The target is a DUF35 domain-containing protein from Gammaproteobacteria.

Target sequence: MTELTTNLQWNLHCDFSQPQGELYSQFMSALKDKVFLGTKIGEKSYFPVKQFCSTTYQEPEKVLESDGVGVVESFTIYNKKPSRVAFPGADLTVEAPYIVAAISVHNSSQSFFHFLSGVDIDNPLALLKSIKAGLEVRPVWAENRQGNILDILYFEPVSS

Starting binder sequence: SSSDALAFALKYGYFFSTKREGNEEILRMAEEFLAEMRRDPDADPEDIEMVENTIRILREYLAD

All structures and effects described here are computed predictions rather than measurements, and real binding may differ.

The first variant combines S1R and S2N at the binder's N-terminus, where Ser1 grazes the target's Gln9 and Ser2 grazes its Thr5 and Gln9. The pair is predicted to weaken binding and is dropped. Neither new residue finds a lasting partner. The binder's Tyr61 gains the target's Lys132 while its Thr18 loses the target's Phe75, so small shifts elsewhere may be responsible.

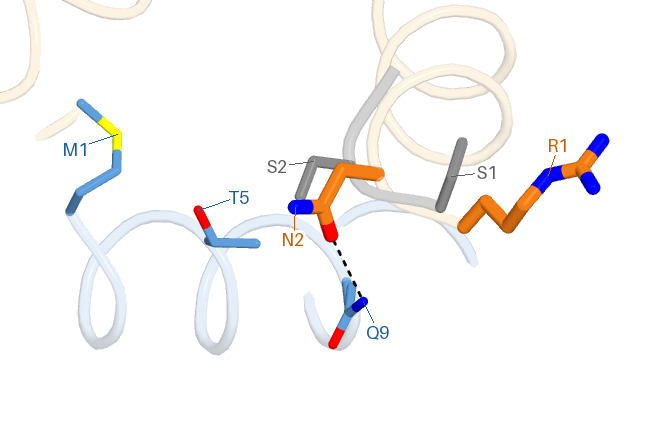
S1R and S2N near the target's Met1, Thr5 and Gln9, with old side chains in gray, new ones in orange and target residues in blue. Only one of the repeated predictions is pictured each time, with dashes for its possible hydrogen bonds; a bond that most other predictions lack is treated as absent in the text.

K19D and I26M change a loop lysine that forms a salt bridge with the target's Glu73 and a second-helix isoleucine that rests on the target's Leu4. Computed binding goes down sharply, and the binder can no longer be placed reliably. Putting a negative charge beside Glu73 is a plausible cause, though the methionine may contribute.

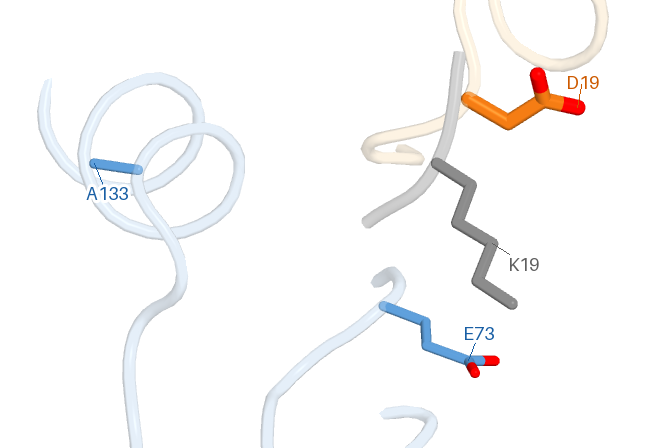
K19D with the target's Glu73 and Ala133.

F8Y adds a hydroxyl to a first-helix ring that lies against the target's Leu12 and Pro82. The swap is predicted to be neutral, so the starting binder remains the working design. Tyr8 keeps the Leu12 contact and gives up Pro82, apparently at little net cost.

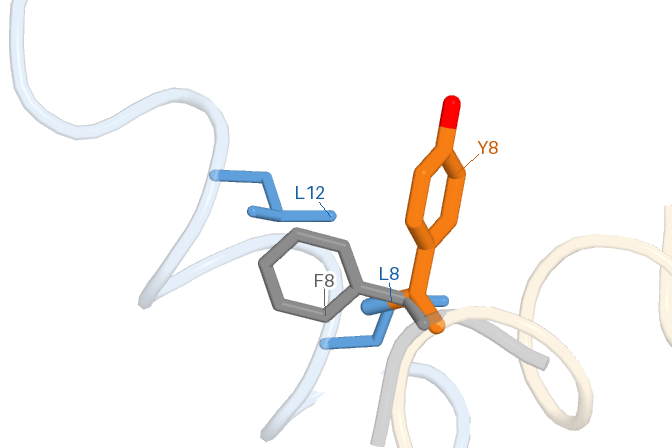
F8Y near the target's Leu8 and Leu12, with the old binder overlaid on the new pose.

F16V alters the binder's strand, where Phe16 pairs its backbone with the target's Phe75 and sets its ring against Phe75, Ile77, Pro124 and Leu128. The modelled interface deteriorates severely, leaving no dependable pose. Valine suits a strand but is probably too small to cover this hydrophobic patch.

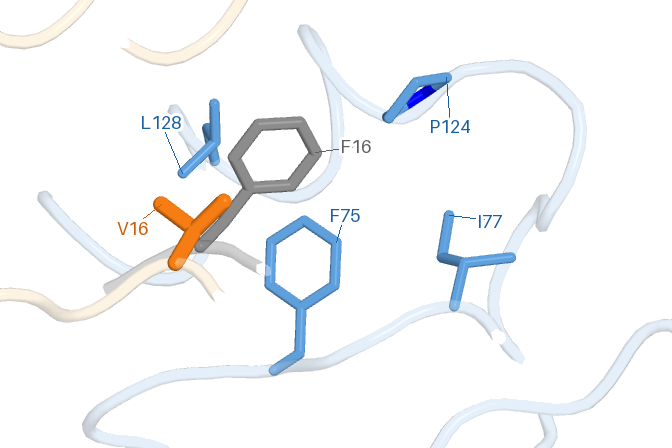
F16V among the target's Phe75, Ile77, Pro124 and Leu128.

In A5Y with N23L, the first-helix alanine sits against the target's Leu8, and the second-helix asparagine only brushes its Leu128. Predicted affinity is far lower, and no convincing complex forms. A tyrosine may not fit where a methyl group did, but the loss of the polar asparagine could also matter.

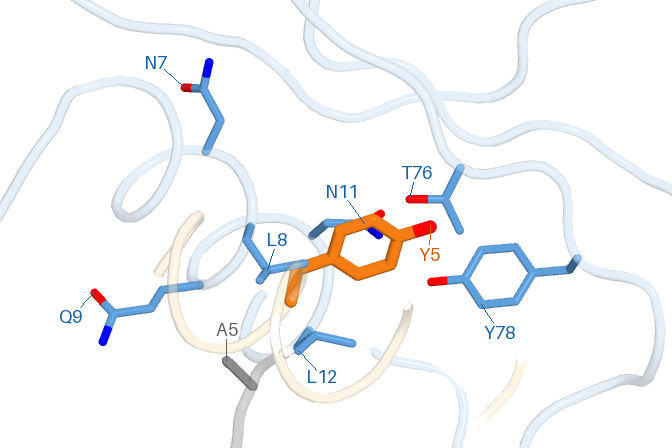
A5Y near the target's Leu8, Leu12 and Tyr78, with the variant overlaid on the earlier pose.

A9F enlarges another first-helix alanine, one in light contact with the target's Leu8 and Leu12. This is predicted to be strongly deleterious, and the binder's position becomes uncertain. Light contact need not mean spare room: the ring probably crowds either the target or the binder's own fold.

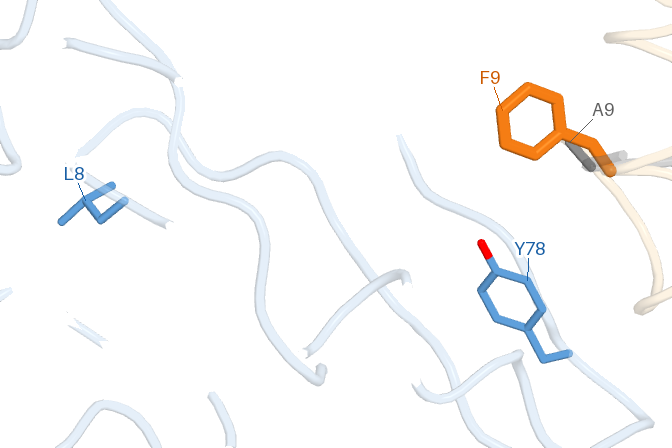
A9F beside the target's Leu8 and Tyr78.

The next variant pairs A5I, at the alanine facing the target's Leu8, with T18V in the loop after the strand. Thr18 hydrogen-bonds to the backbone of the target's Val72 and Glu73, makes backbone-to-backbone bonds with Glu73 and Ala133, and nestles against Val72, Glu73, Phe75 and Ile131. Computed binding drops steeply, with no trustworthy pose. Valine has threonine's shape but lacks the hydroxyl needed for the side-chain bonds. Extra bulk at position 5 is another possible cause.

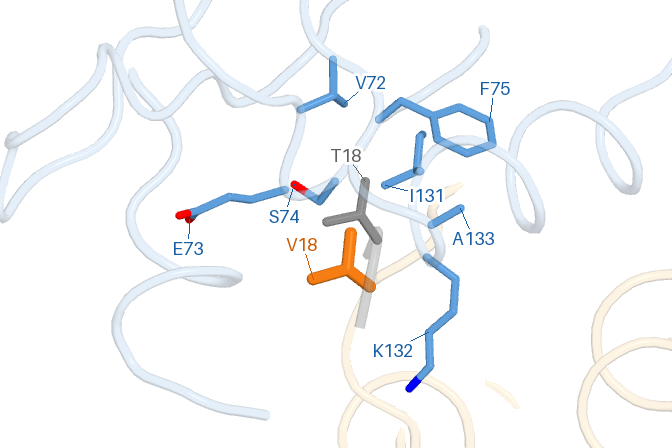
T18V with the target's Val72, Glu73, Phe75, Ile131 and Ala133.

S1Y and M50I replace two peripheral residues: Ser1, near the target's Gln9, and third-helix Met50, which skims its Asn79. Predicted affinity is about the same, and neither swap is kept. The binder shifts, bringing Tyr1 lightly against the target's Glu73 and Ser74, and Ile50 onto its Lys80. The binder's Tyr12 loses its own Lys80 contact and its backbone bond to Asn79, so gains and losses may cancel.

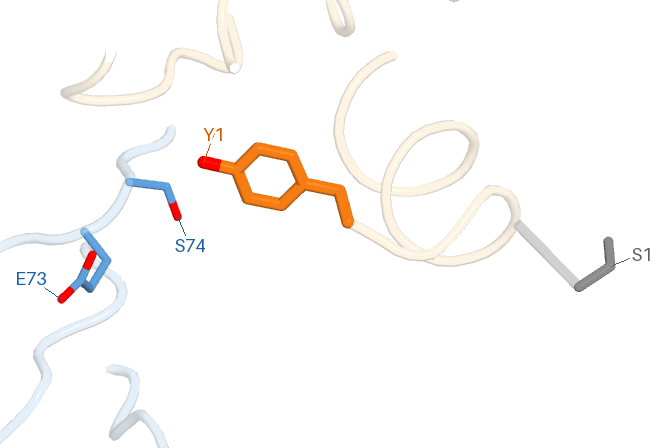
S1Y near the target's Glu73 and Ser74, with the old binder overlaid on the new pose.

F8M and L58Y exchange the ring lying on the target's Leu12 and Pro82 and a third-helix leucine at the fringe of its Leu128. Together they are predicted to weaken binding greatly, and no clear binding mode remains. Position 8 may need an aromatic ring, or Tyr58 may disturb the binder's helix packing.

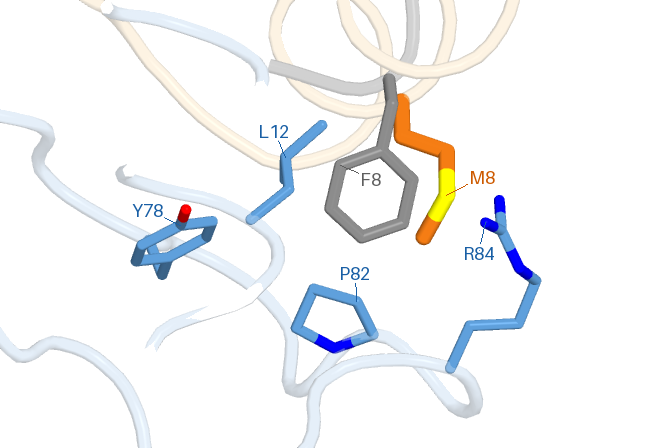
F8M near the target's Leu12, Tyr78, Pro82 and Arg84.

Y12A and F16Q remove two aromatic rings. Tyr12, in the first helix, touches the target's Tyr78, Lys80, Lys81 and Pro82 and has a backbone bond to Asn79, while Phe16 covers the patch around the target's Phe75. The modelled interface deteriorates drastically and has no reliable geometry. A polar glutamine on that patch could be enough to explain this, so the variant says little about position 12.

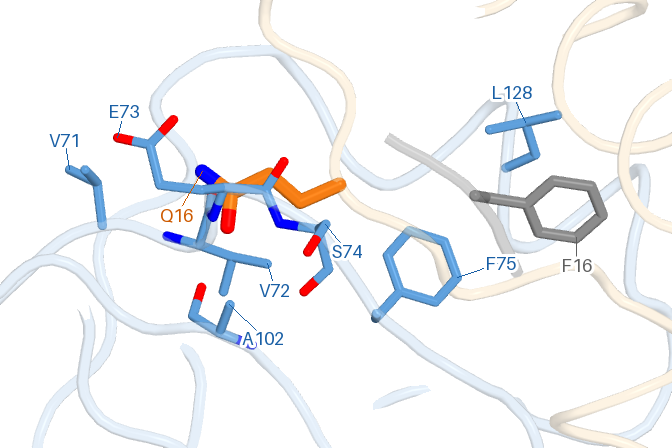
F16Q near the target's Val72, Phe75 and Leu128, with the variant overlaid on the earlier pose.

F8Y is now combined with Y12N, changing both first-helix rings that meet the target's Pro82. Predicted affinity is higher, and this becomes the working design. Tyr8 now lies against the target's Tyr78 and Ala86. Asn12 keeps the Tyr78 contact and the Asn79 backbone bond, and adds a hydrogen bond to Lys80. The binder's Ser17 also gains a bond to the backbone of the target's Glu73. Since F8Y alone was predicted to be neutral, the smaller, polar neighbour may be what lets Tyr8 settle.

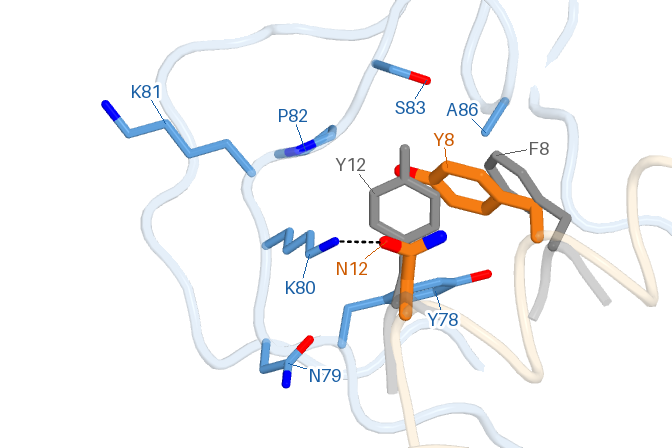
F8Y and Y12N with the target's Tyr78, Asn79, Lys80, Pro82 and Ala86.

I26R and R28K affect second-helix residues that have no lasting target contact in the working design. Computed binding goes down substantially. Arg26 just reaches the target's Ser74, Lys28 touches nothing consistently, and the binder's Ala5 regains the target's Leu8. Meanwhile, Tyr8 loses the target's Ala86, and Asn12 loses both Tyr78 and the Lys80 bond. Replacing a hydrophobic residue with a charged one may disturb how the binder's helices sit.

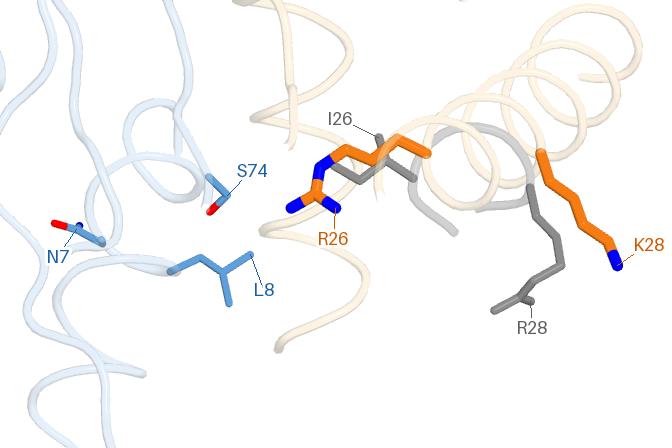
I26R and R28K with the target's Asn7, Leu8 and Ser74.

F16M puts a flexible hydrophobic chain in place of the ring on the target's Phe75, Ile77, Pro124 and Leu128. The swap is predicted to be highly deleterious, with no credible pose. Taken with the valine result, this suggests that the patch needs a broad, rigid ring and that hydrophobicity alone is insufficient.

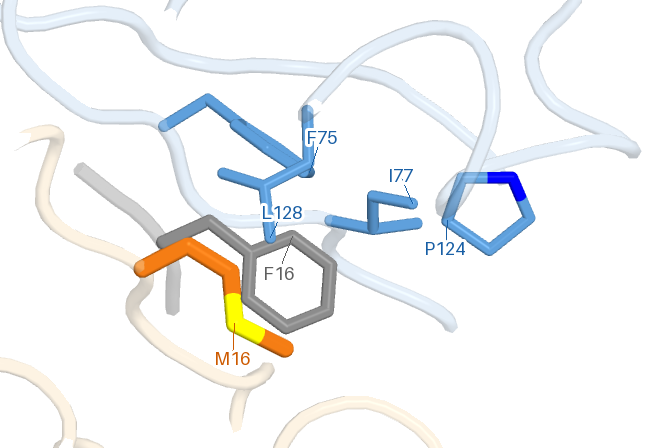
F16M among the target's Phe75, Ile77, Pro124 and Leu128.

Y8F takes the hydroxyl off the ring that touches the target's Tyr78 and Ala86, leaving Asn12 in place. Predicted affinity is lower, so Tyr8 stays. Phe8 has the same partners, but the bonds from Asn12 to the target's Lys80 and from Ser17 to its Glu73 disappear, as does Thr18's contact with its Phe75. Tyr8 and Asn12 therefore seem to work together, although no direct partner for the hydroxyl is evident.

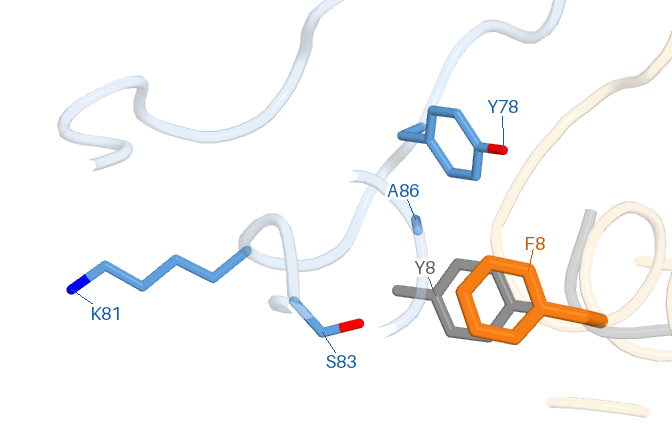
Y8F near the target's Tyr78, Lys81, Ser83 and Ala86.

Y14L changes a strand residue that pairs its backbone with the target's Ile77 and leans on Ile77 and Pro124. The modelled interface improves greatly, and the swap joins the working design. Leu14 keeps only the backbone bond, while Tyr8 loses the target's Tyr78 and Asn12 loses its bond to the target's Asn79. These contacts do not explain the gain; perhaps a smaller side chain lets the strands pair with less strain.

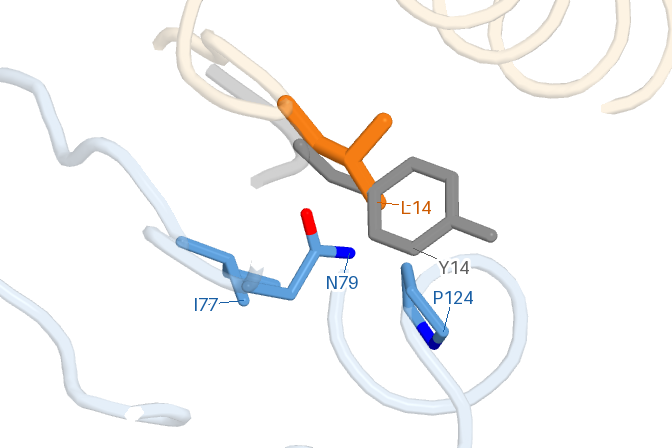
Y14L beside the target's Ile77, Asn79 and Pro124.

L14V and N23Q alter the leucine paired with the target's Ile77 and the asparagine just within reach of its Leu128. Computed binding falls heavily, and the pose is no longer well defined. Valine may be too short or branch too near the backbone, though the longer glutamine could equally be responsible.

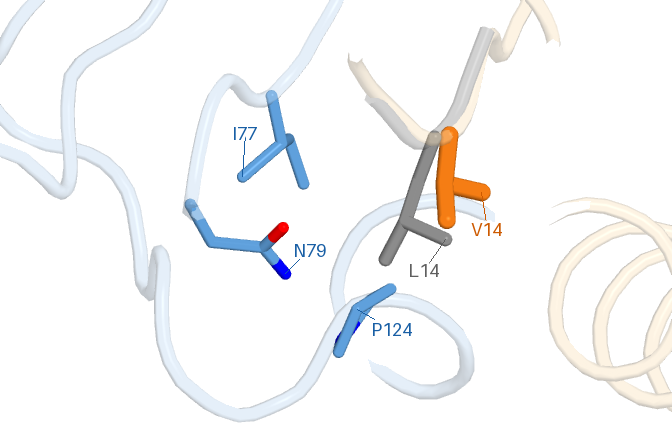
L14V near the target's Ile77, Asn79 and Pro124, with the variant overlaid on the earlier pose.

F15L and D47E replace a strand ring resting on the target's Ser74 and a third-helix aspartate salt-bridged to its Lys80. The pair is predicted to strengthen binding and is carried forward. Leu15 only brushes the target's Phe75 and Thr76, and Glu47 has no regular partner. However, Tyr8 regains the target's Tyr78, and the binder's Tyr61 picks up its Leu125. The binder may seat better overall, but neither swap can be credited separately.

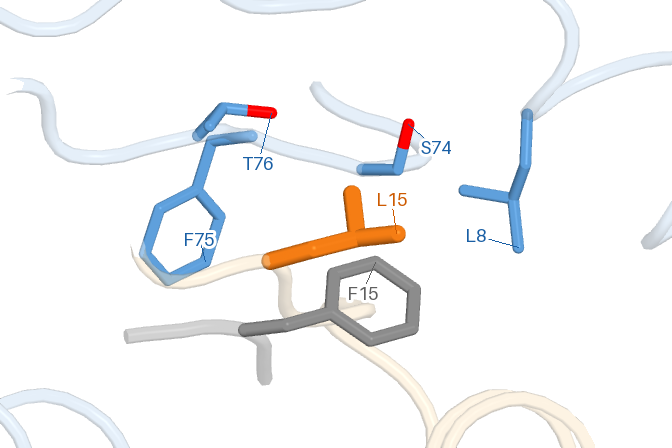
F15L near the target's Leu8, Ser74, Phe75 and Thr76.

This is the best design overall. It carries F8Y, Y12N, Y14L, F15L and D47E, its interface is modelled with confidence, and its predicted affinity is far higher than the starting binder's.

Final binder sequence: SSSDALAYALKNGLLFSTKREGNEEILRMAEEFLAEMRRDPDADPEEIEMVENTIRILREYLAD

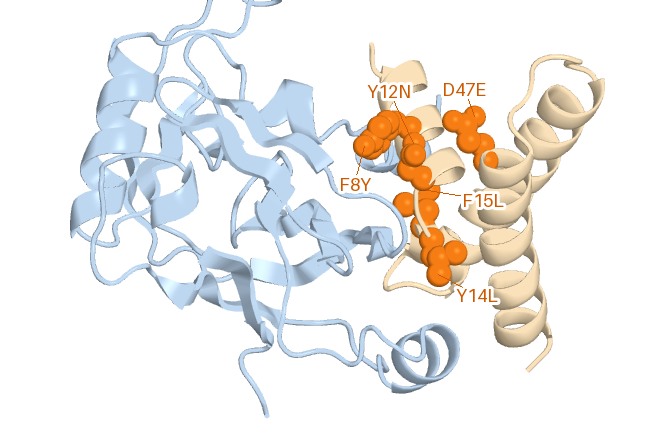
The final complex, with the target in pale blue, the binder in pale orange and side chains that differ from the start as orange spheres.

For this target, the predictions favor a binder strand that pairs with the target's backbone at Glu73, Phe75 and Ile77, with phenylalanine at position 16 covering the target's Phe75, Pro124 and Leu128. Position 14 does better with leucine than tyrosine, and leucine is accommodated at 15. Ser17 and Thr18 supply hydroxyls to the backbone around the target's Val72 and Glu73, and Lys19 supplies a positive charge for Glu73, though none was tested alone.

Around this core, the predictions favor Tyr8 and Asn12 together against the target's Tyr78. The binder's Ile57, Glu60 and Tyr61 cover the target's Pro124, Leu125, Leu128 and Lys129, while Glu25 and Met29 meet its Leu4 and Thr5.

The clearest changes to avoid are a non-aromatic residue at 16 and a large ring at 9. Evidence from paired swaps also argues for caution with bulk at 5, valine at 14 or 18, a negative charge at 19, replacement of Asn23 and arginine at 26. More contacts are not a goal in themselves, since a large predicted gain comes from a swap that sheds several.